Target, a DUF4097 domain-containing protein from unclassified Chloroflexota: MSDQPVVLPMPGHAELRLTTRAGRVAVTAEERPDVLIESDGPLEDRVEADATGRISVRSPWGGSARLDVRCPAGTDLVVGTVAGKVELRGQLGTVRVTTVSGSVEIDRAEEVDVRTVAGNIEVARSAGRCRLQTTSGRATCGSAGDAEMSTMSGQIRLDGATGSVRAHSASGKVEVGIRGQGDVAVQTMSGSVRVEVPQGLRPAMRLKSLVGRPRCECEEGDDCRITVQSLSGKIEVVCAS

Starting design, a 72-residue minibinder: NFTADEAKDLPEKALEAADKDEKSPEKFDEAFEEFLDDVFNSDDDDDWNFFNHKAFQKFLQALKEIVEEAEQ

Here is the predicted structure of the unmutated complex.
């Protein structure tokens, strides 16, 4: 059964740090001046505020604990988990998440940095930089500013970046798009690559594959640079309409 | 060194072991906290491959020891 909620003031520049193991972490950013922390276990001595204004919450031991947090929109957030599920809703500030096998869902943030081994990552929107690293999980981002996405064997999908894109893969499929004139760099070994650029954009392209013939639908120019290097993966560059 | 398959399974095994062996929860928490501190306090870009990160490899080693102790 849960203990009483903990409510703390959230002064400007405060950061929330949440640590869980196998339970669920749910954060909702909303219109409020404080942080509300709820758990299905005791919160005593597991919530700390330090001199820098950081609020730290540790999940209780037990593997099935829930941690539900409501915070002001724009809050900076750091989350660590081993196998727990992380759901971040609403508009956050700078978000950093480290998982091992837990899934991560992020709605909107100013910046995102997510690292996982076997967990799936889904980010709807990052206004600025979005860095997603996985080893065998899927990484998906709807929109970003500058994007850096990498995998060993998981899929990468970025619907569109307003800035530049860097992607690295060993065997996962890579699908990335830009919506502006940012550069795109993709390196893969055996994963297929699809790059979408805005209609009418004329990139300078260097598409290299040891096996297979790259395909490109775009006229060449100097609007941006698209570099794709592959050993055996299929390469396509298409113009979105 | 760990394979990708070992890295996928070991965390869950270690969590299960720590729940069953009441002596292991402190070891797990200590290893996990050290791991998170190493990752979050790093000021350099790591290799694009998080699996190769030294902090993660050290964490996996600590988890392996927890599982082996519980299986004795």
């Amino acid at each position: 059964m849960s203990d009483q909620p903990v409510v703390l003031p959230m002064p400007g520049h405060a950061e929330l740090r949440l640590t869980t193991r196998a339970g669920r972490v749910a954060v909702t950013a909303e219109e409020r001046p404080d942080v509300l922390i709820e758990s299905d276990g005791p919160l005593e001595d597991r919530v700390e505020a330090d001199a820098t204004g950081r609020i730290s919450v540790r999940s209780p031991w037990g593997g099935s604990a829930r941690l539900d947090v409501r915070c002001p929109a724009g809050t900076d957030l750091v989350v660590g988990t081993v196998a727990g599920k992380v759901e971040l809703r609403g508009q956050l500030g700078t978000v950093r998440v480290t998982t091992v096998s837990g899934s991560v869902e992020i709605d909107r943030a100013e910046e995102v940095d997510v690292r996982t081994v076997a967990g799936n990552i889904e980010v709807a929107r990052s206004a600025g930089r979005c860095r997603l690293q996985t080893t065998s999980g899927r990484a998906t981002c709807g929109s970003a500013g500058d994007a850096e996405m990498s995998t060993m064997s998981g899929q990468i999908r970025l619907d569109g970046a307003t800035g530049s894109v860097r992607a690295h893969s060993a065997s996962g499929k890579v699908e990335v798009g830009i919506r502006g004139q940012g550069d795109v760099a993709v390196q893969t070994m055996s994963g297929s690559v699809r790059v979408e650029v805005p209609q009418g954009l004329r990139p300078a392209m260097r598409l290299k594959s040891l096996v297979g013939r790259p395909r490109c639908e775009c006229e060449e120019g100097d609007d941006c640079r698209i570099t794709v290097q592959s050993l055996s993966g299929k390469i396509e560059v298409v113009c979105a309409s | 060194n760990f394979t990708a398959d070992e890295a996928k399974d070991l965390p869950e095994k270690a969590l299960e072991a720590a729940d069953k062996d009441e002596k292991s929860p402190e070891k797990f928490d200590e290893a996990f906290e050290e791991f998170l501190d190493d990752v979050f306090n790093s000021d350099d870009d790591d290799d694009w491959n998080f699996f190769n990160h030294k902090a993660f490899q050290k964490f996996l080693q600590a988890l392996k020891e927890i599982v082996e102790e519980a299986e004795q």

The site spans a set of target strands and their loops. The loops present W61, V82, V100 and V117 as nonpolar footholds, along with the charged R21, while the strands mix threonines with arginines such as R17, R58, R96 and R115. All three binder helices meet this surface.

The structures and binding outcomes described here come from computational prediction, not measurement. Each mutant is made from, and compared with, the best design so far, called the baseline.

N49E, in helix 3, is predicted to weaken binding. The asparagine rests against target M152, whereas the mutant, with its added negative charge, cannot be placed reliably on the target. There are thus no new contacts to explain the loss.

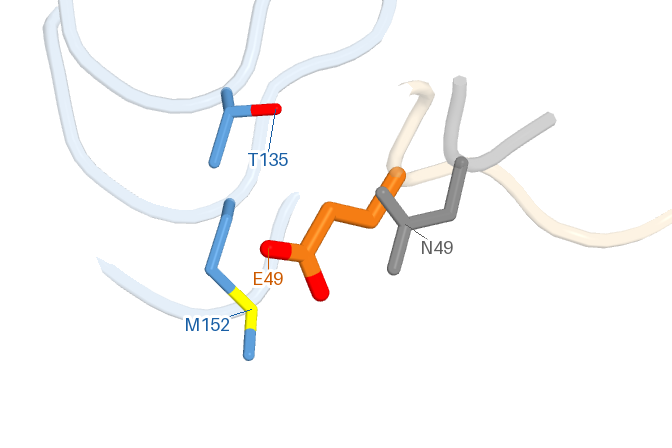
N49E is shown with target T135 and M152, the old side chain in gray, the new one in orange and target residues in blue. The close-ups each come from a single predicted structure, whose polar contacts are dashed; the text counts only contacts that most of the models share.

F32W, in helix 2, leaves predicted binding about the same. Phenylalanine lies against target T19, G80, T81 and V82. Tryptophan gives up T19, reaches target V100 and hydrogen-bonds to the backbone of target T20. These changes may offset each other, and F32 stays.

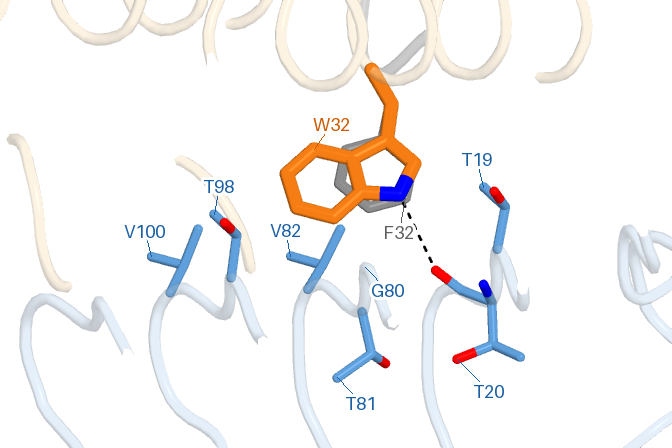
F32W is shown among target T19, T20, G80, T81, V82 and V100.

With K8H in helix 1 and D29S in helix 2, the mutant comes out behind in the prediction and has no dependable placement. K8 only grazes target A118, but D29 forms a salt bridge with target R21 and leans on target W61. Losing that carboxylate is the likelier cause, though the replacements are not separated.

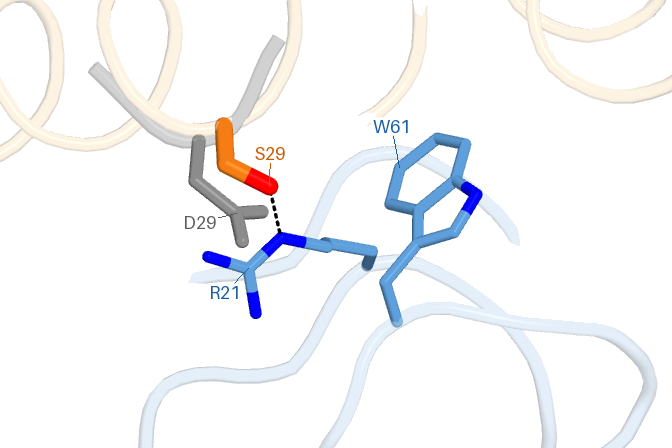
D29S appears beside target R21 and W61.

F32H together with N49E is predicted to bind better, and becomes the baseline. Histidine keeps target T19, T81 and V82, and E49 still meets target M152. Binder E33 gains polar bonds to target R17 and T19, while binder L36 and F40 lose some contacts. Since N49E alone is unfavorable, the benefit presumably comes from the smaller, more polar ring or from the combination.

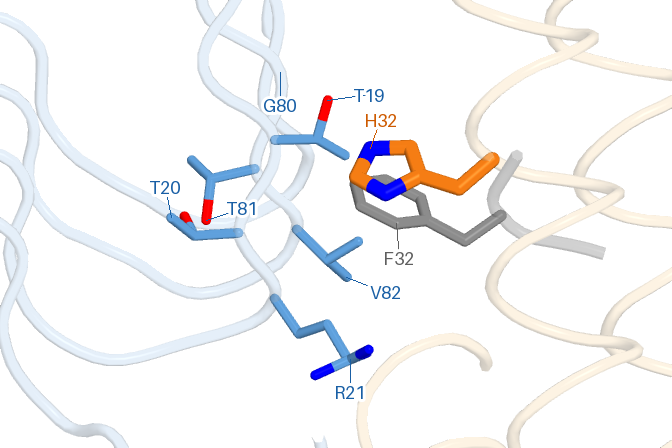
F32H is drawn with target T19, G80, T81 and V82.

L15K in helix 1 and F50M in helix 3 are predicted to weaken binding. L15 lies against target R21 and W61, and F50 covers target R115, T116, V117 and Q133. Their successors make only glancing contact, and the binder shifts, drawing its A18 and F28 away from target W61. Lost packing at either position could be responsible.

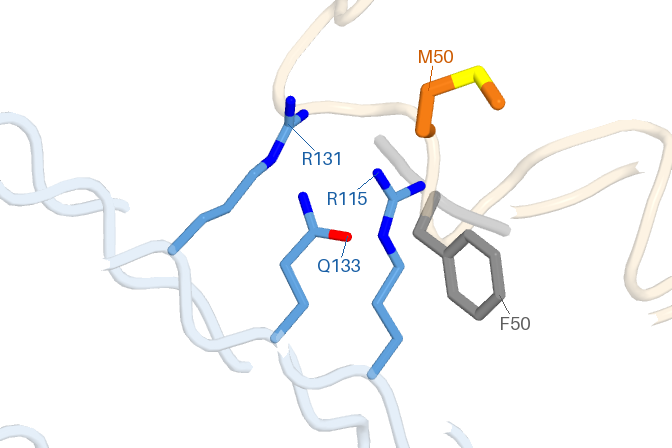
F50M is shown near target R115, R131 and Q133, with the old binder overlaid on the new pose.

The mutant carrying H32T and the loop replacement D44E is predicted to bind far worse, and its position on the target is uncertain. D44 merely brushes target R131, whereas H32 sits against target T19, T81 and V82. A short, branched threonine may be unable to stand in for the ring, although D44E could contribute.

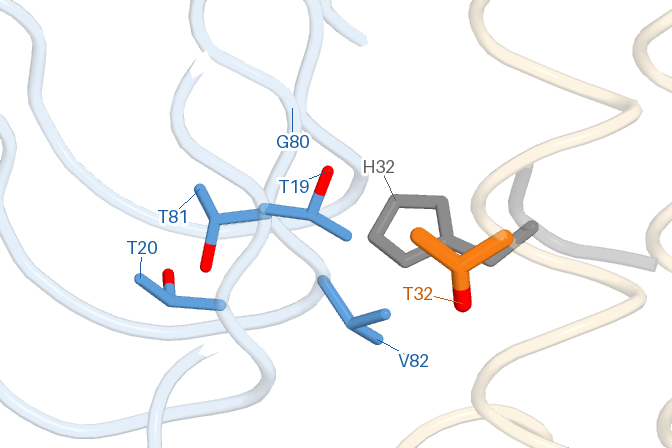
H32T appears with target T19, G80, T81 and V82.

F40E, in helix 2, comes out ahead in the prediction and is kept. The phenylalanine occupies a largely polar patch that includes target R96, T98, D113 and R115. Glutamate instead pairs with target R17, which binder E33 releases, and binder L36 and V39 settle onto target T98. A carboxylate may suit this arginine-rich area, though the neighboring packing could matter as much.

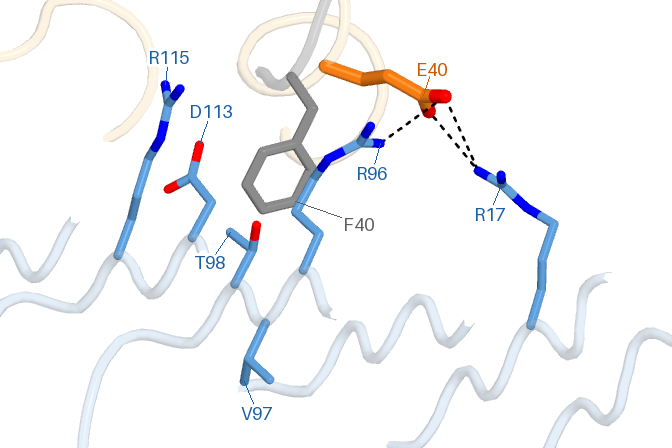
F40E is shown among target R17, R96, T98, D113 and R115.

Pairing H32N with F56Y in helix 3 is predicted to weaken binding greatly, leaving no trustworthy model of the complex. In the baseline, H32 rests on target T81 and V82, and F56 covers target V100 and V117. Asparagine lacks the ring's flat surface, and tyrosine brings a hydroxyl to a nonpolar patch, so either replacement could account for the loss.

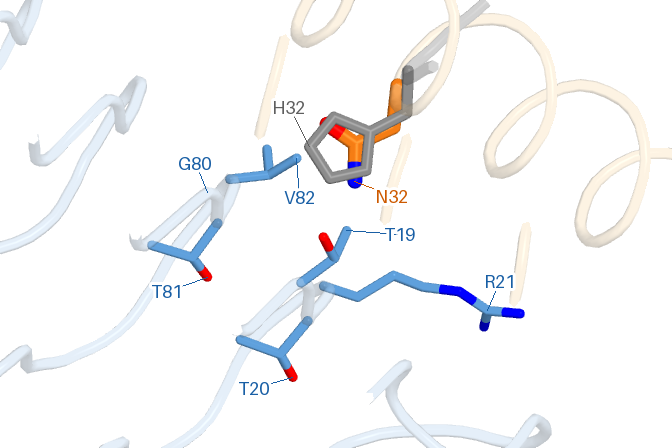
H32N is shown with target T19, G80, T81 and V82.

L60I, in helix 3, makes no appreciable difference to predicted binding and is set aside. Neither side chain touches the target consistently, which probably explains why the swap is tolerated.

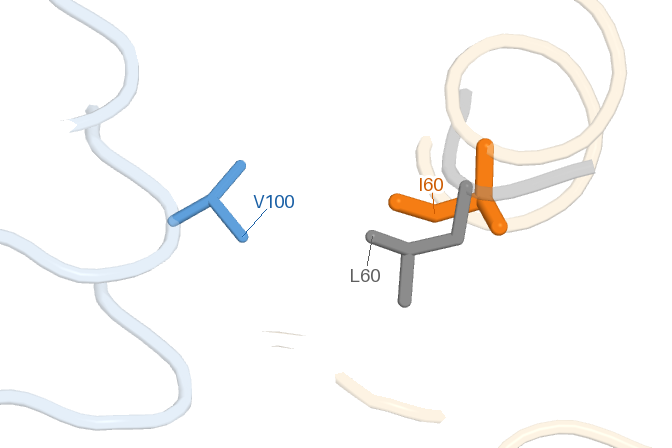
L60I is drawn with target V100.

L15I is predicted to strengthen binding and joins the baseline. Isoleucine keeps the leucine's contact with target R21 but leaves target W61. That tryptophan now hydrogen-bonds to binder D29 instead of binder D19, which rests against it. The gain may come from this rearrangement around the indole.

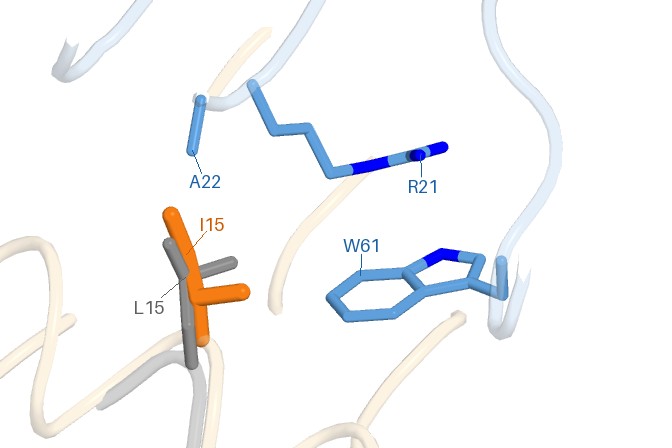
L15I appears beside target R21, A22 and W61.

V39M, in helix 2, comes out level in the prediction, so valine remains. Both side chains meet target T98 and R115. Binder F50 picks up target T116, but the longer methionine finds no new partner of its own.

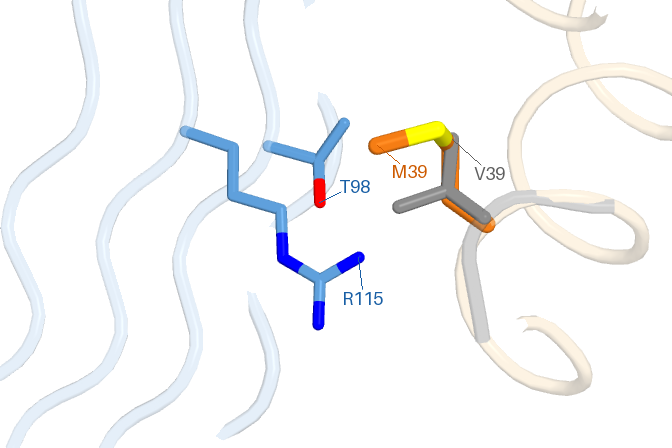
V39M is shown with target T98 and R115.

E40K also leaves predicted binding essentially unchanged, and is not adopted. The salt bridge to target R17 gives way to a positive charge near that arginine. The contacts do not explain this tolerance, but it suggests that the earlier gain from F40E does not depend on the salt bridge.

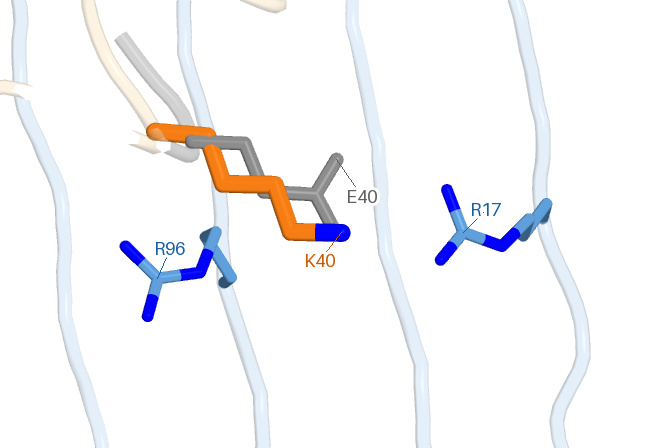
E40K is drawn near target R17 and R96.

D43W at the end of helix 2, D46P in the following loop and H53M in helix 3 are together predicted to bind better, and all are carried forward. None of the old residues engages the target consistently. W43 now lies against target R96, D113 and R115, with a backbone hydrogen bond to target R131. P46 stays clear and M53 skims target T135, while binder W48 moves from target H168 and S169 to R131 and Q133. Indole rings stack well against arginines, making W43 a plausible but unproven source of the gain.

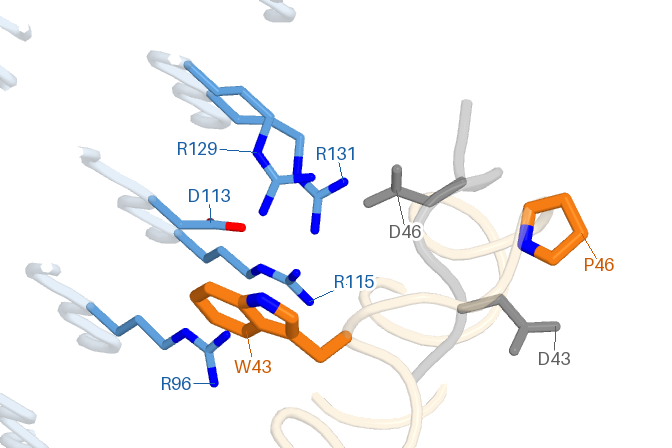
D43W and D46P are shown with target R96, D113, R115, R129 and R131, the old binder overlaid on the new pose.

D29T falls far behind in the prediction. Aspartate forms a salt bridge to target R21 and a hydrogen bond to target W61; threonine retains only a faint touch on the tryptophan. Binder D19 regains its hydrogen bond to target W61, apparently without compensating. This lone replacement points to a need for the carboxylate, in keeping with the mutant containing D29S.

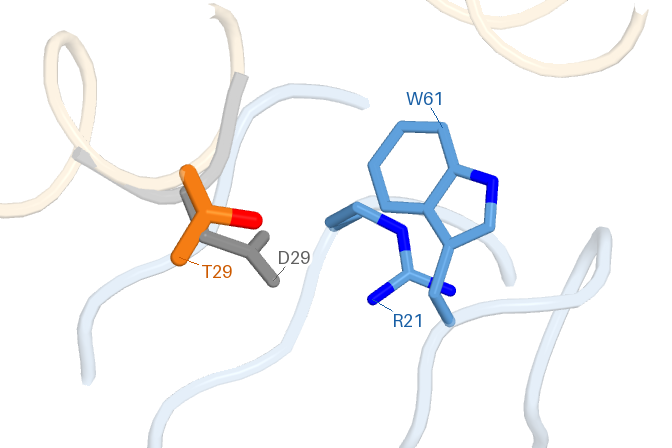
D29T appears beside target R21 and W61.

Combining F28L in helix 2 with E49I and N52D in helix 3 is predicted to weaken binding greatly. F28 spans target R21, W61 and V82, while leucine scarcely reaches the arginine. Isoleucine cannot make the hydrogen bond from E49 to target S150, and D52 loses the asparagine's bonds to target R115 and Q133. Both ends of the interface suffer, so no single replacement can be blamed.

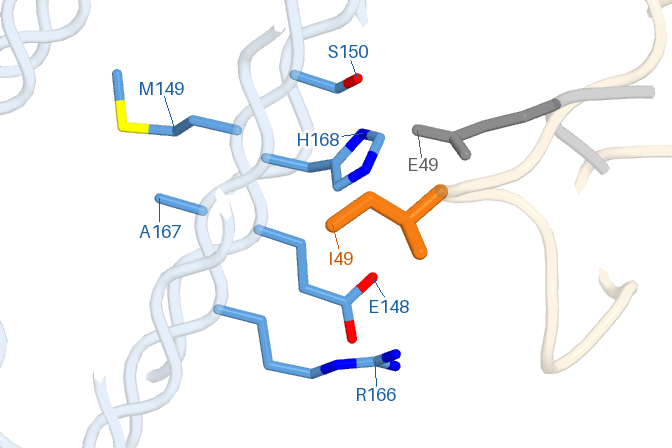
E49I is drawn near target E148, S150 and H168, with the old binder overlaid on the new pose.

With E40V and the helix 3 replacement F59W, the mutant is predicted to bind far worse. Valine exchanges the salt bridge to target R17 for contact with target V78 and R96. Tryptophan meets target V82 and V100 as phenylalanine does, but the binder moves, and its F28 and H32 lose target V82. The larger ring may crowd that patch, though valine may share responsibility.

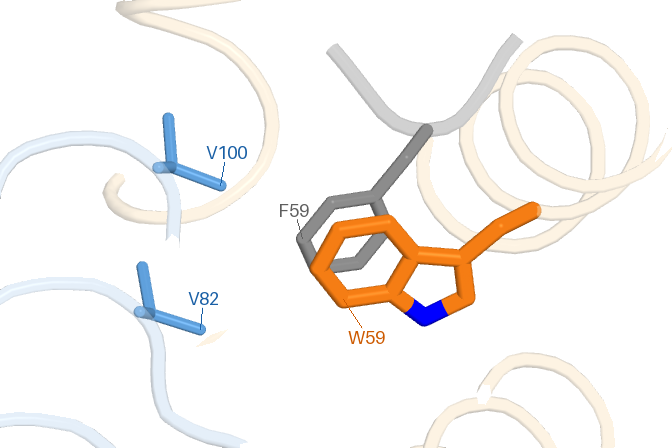
F59W is shown with target V82 and V100.

N1G at the amino terminus and N52T in helix 3 come out ahead in the prediction, and both are kept. Position 1 has no lasting contact in either form. Threonine preserves the hydrogen bond to target R115 and replaces the one to target Q133 with packing. Its methyl group may improve the fit, but its effect is not isolated from that of N1G.

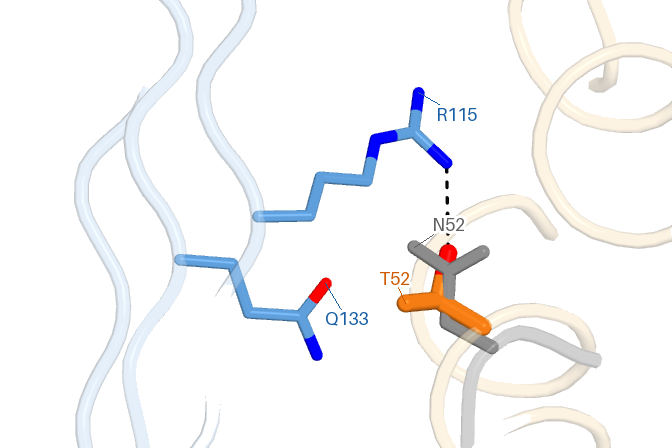
N52T appears beside target R115 and Q133.

This last baseline is the best design overall, carrying N1G, L15I, F32H, F40E, D43W, D46P, N49E, N52T and H53M. It is predicted to bind far better than the start, with a confidently modelled interface.

Final design: GFTADEAKDLPEKAIEAADKDEKSPEKFDEAHEEFLDDVENSWDDPDWEFFTMKAFQKFLQALKEIVEEAEQ

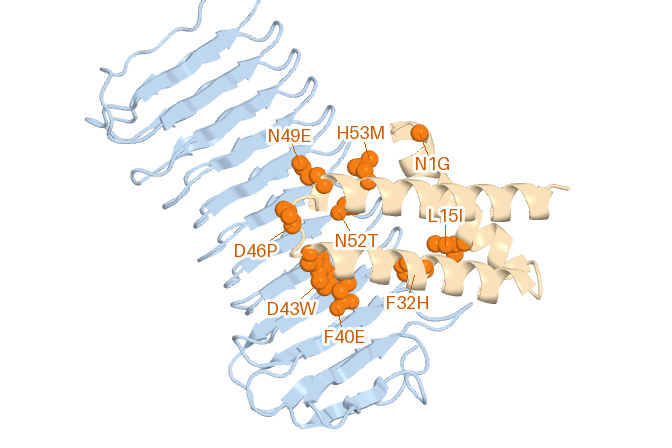
The final complex is shown with the target in pale blue, the binder in pale orange and side chains that differ from the start as orange spheres.

The predictions favor a binder that surrounds target R21 and W61 with aspartate at position 29, the best-supported requirement, and probably phenylalanine at 28 and an aliphatic residue at 15, preferably isoleucine. Over target T81 and V82, they favor a ring at binder position 32: histidine, phenylalanine and tryptophan are all accommodated. Binder F56 and F59 cover the target's loop valines.

Along the target's arginine-rich strands, the favored designs offer a long, charged side chain of either sign at 40, tryptophan at 43 and a neutral hydrogen-bonding residue at 52. Conservative replacements at 39 and 60 matter little. The predictions argue against removing the carboxylate at 29 and, less certainly because the replacements come in combinations, against small polar residues at 32, lysine at 15, and shrinking or enlarging the phenylalanines at 28, 50, 56 and 59.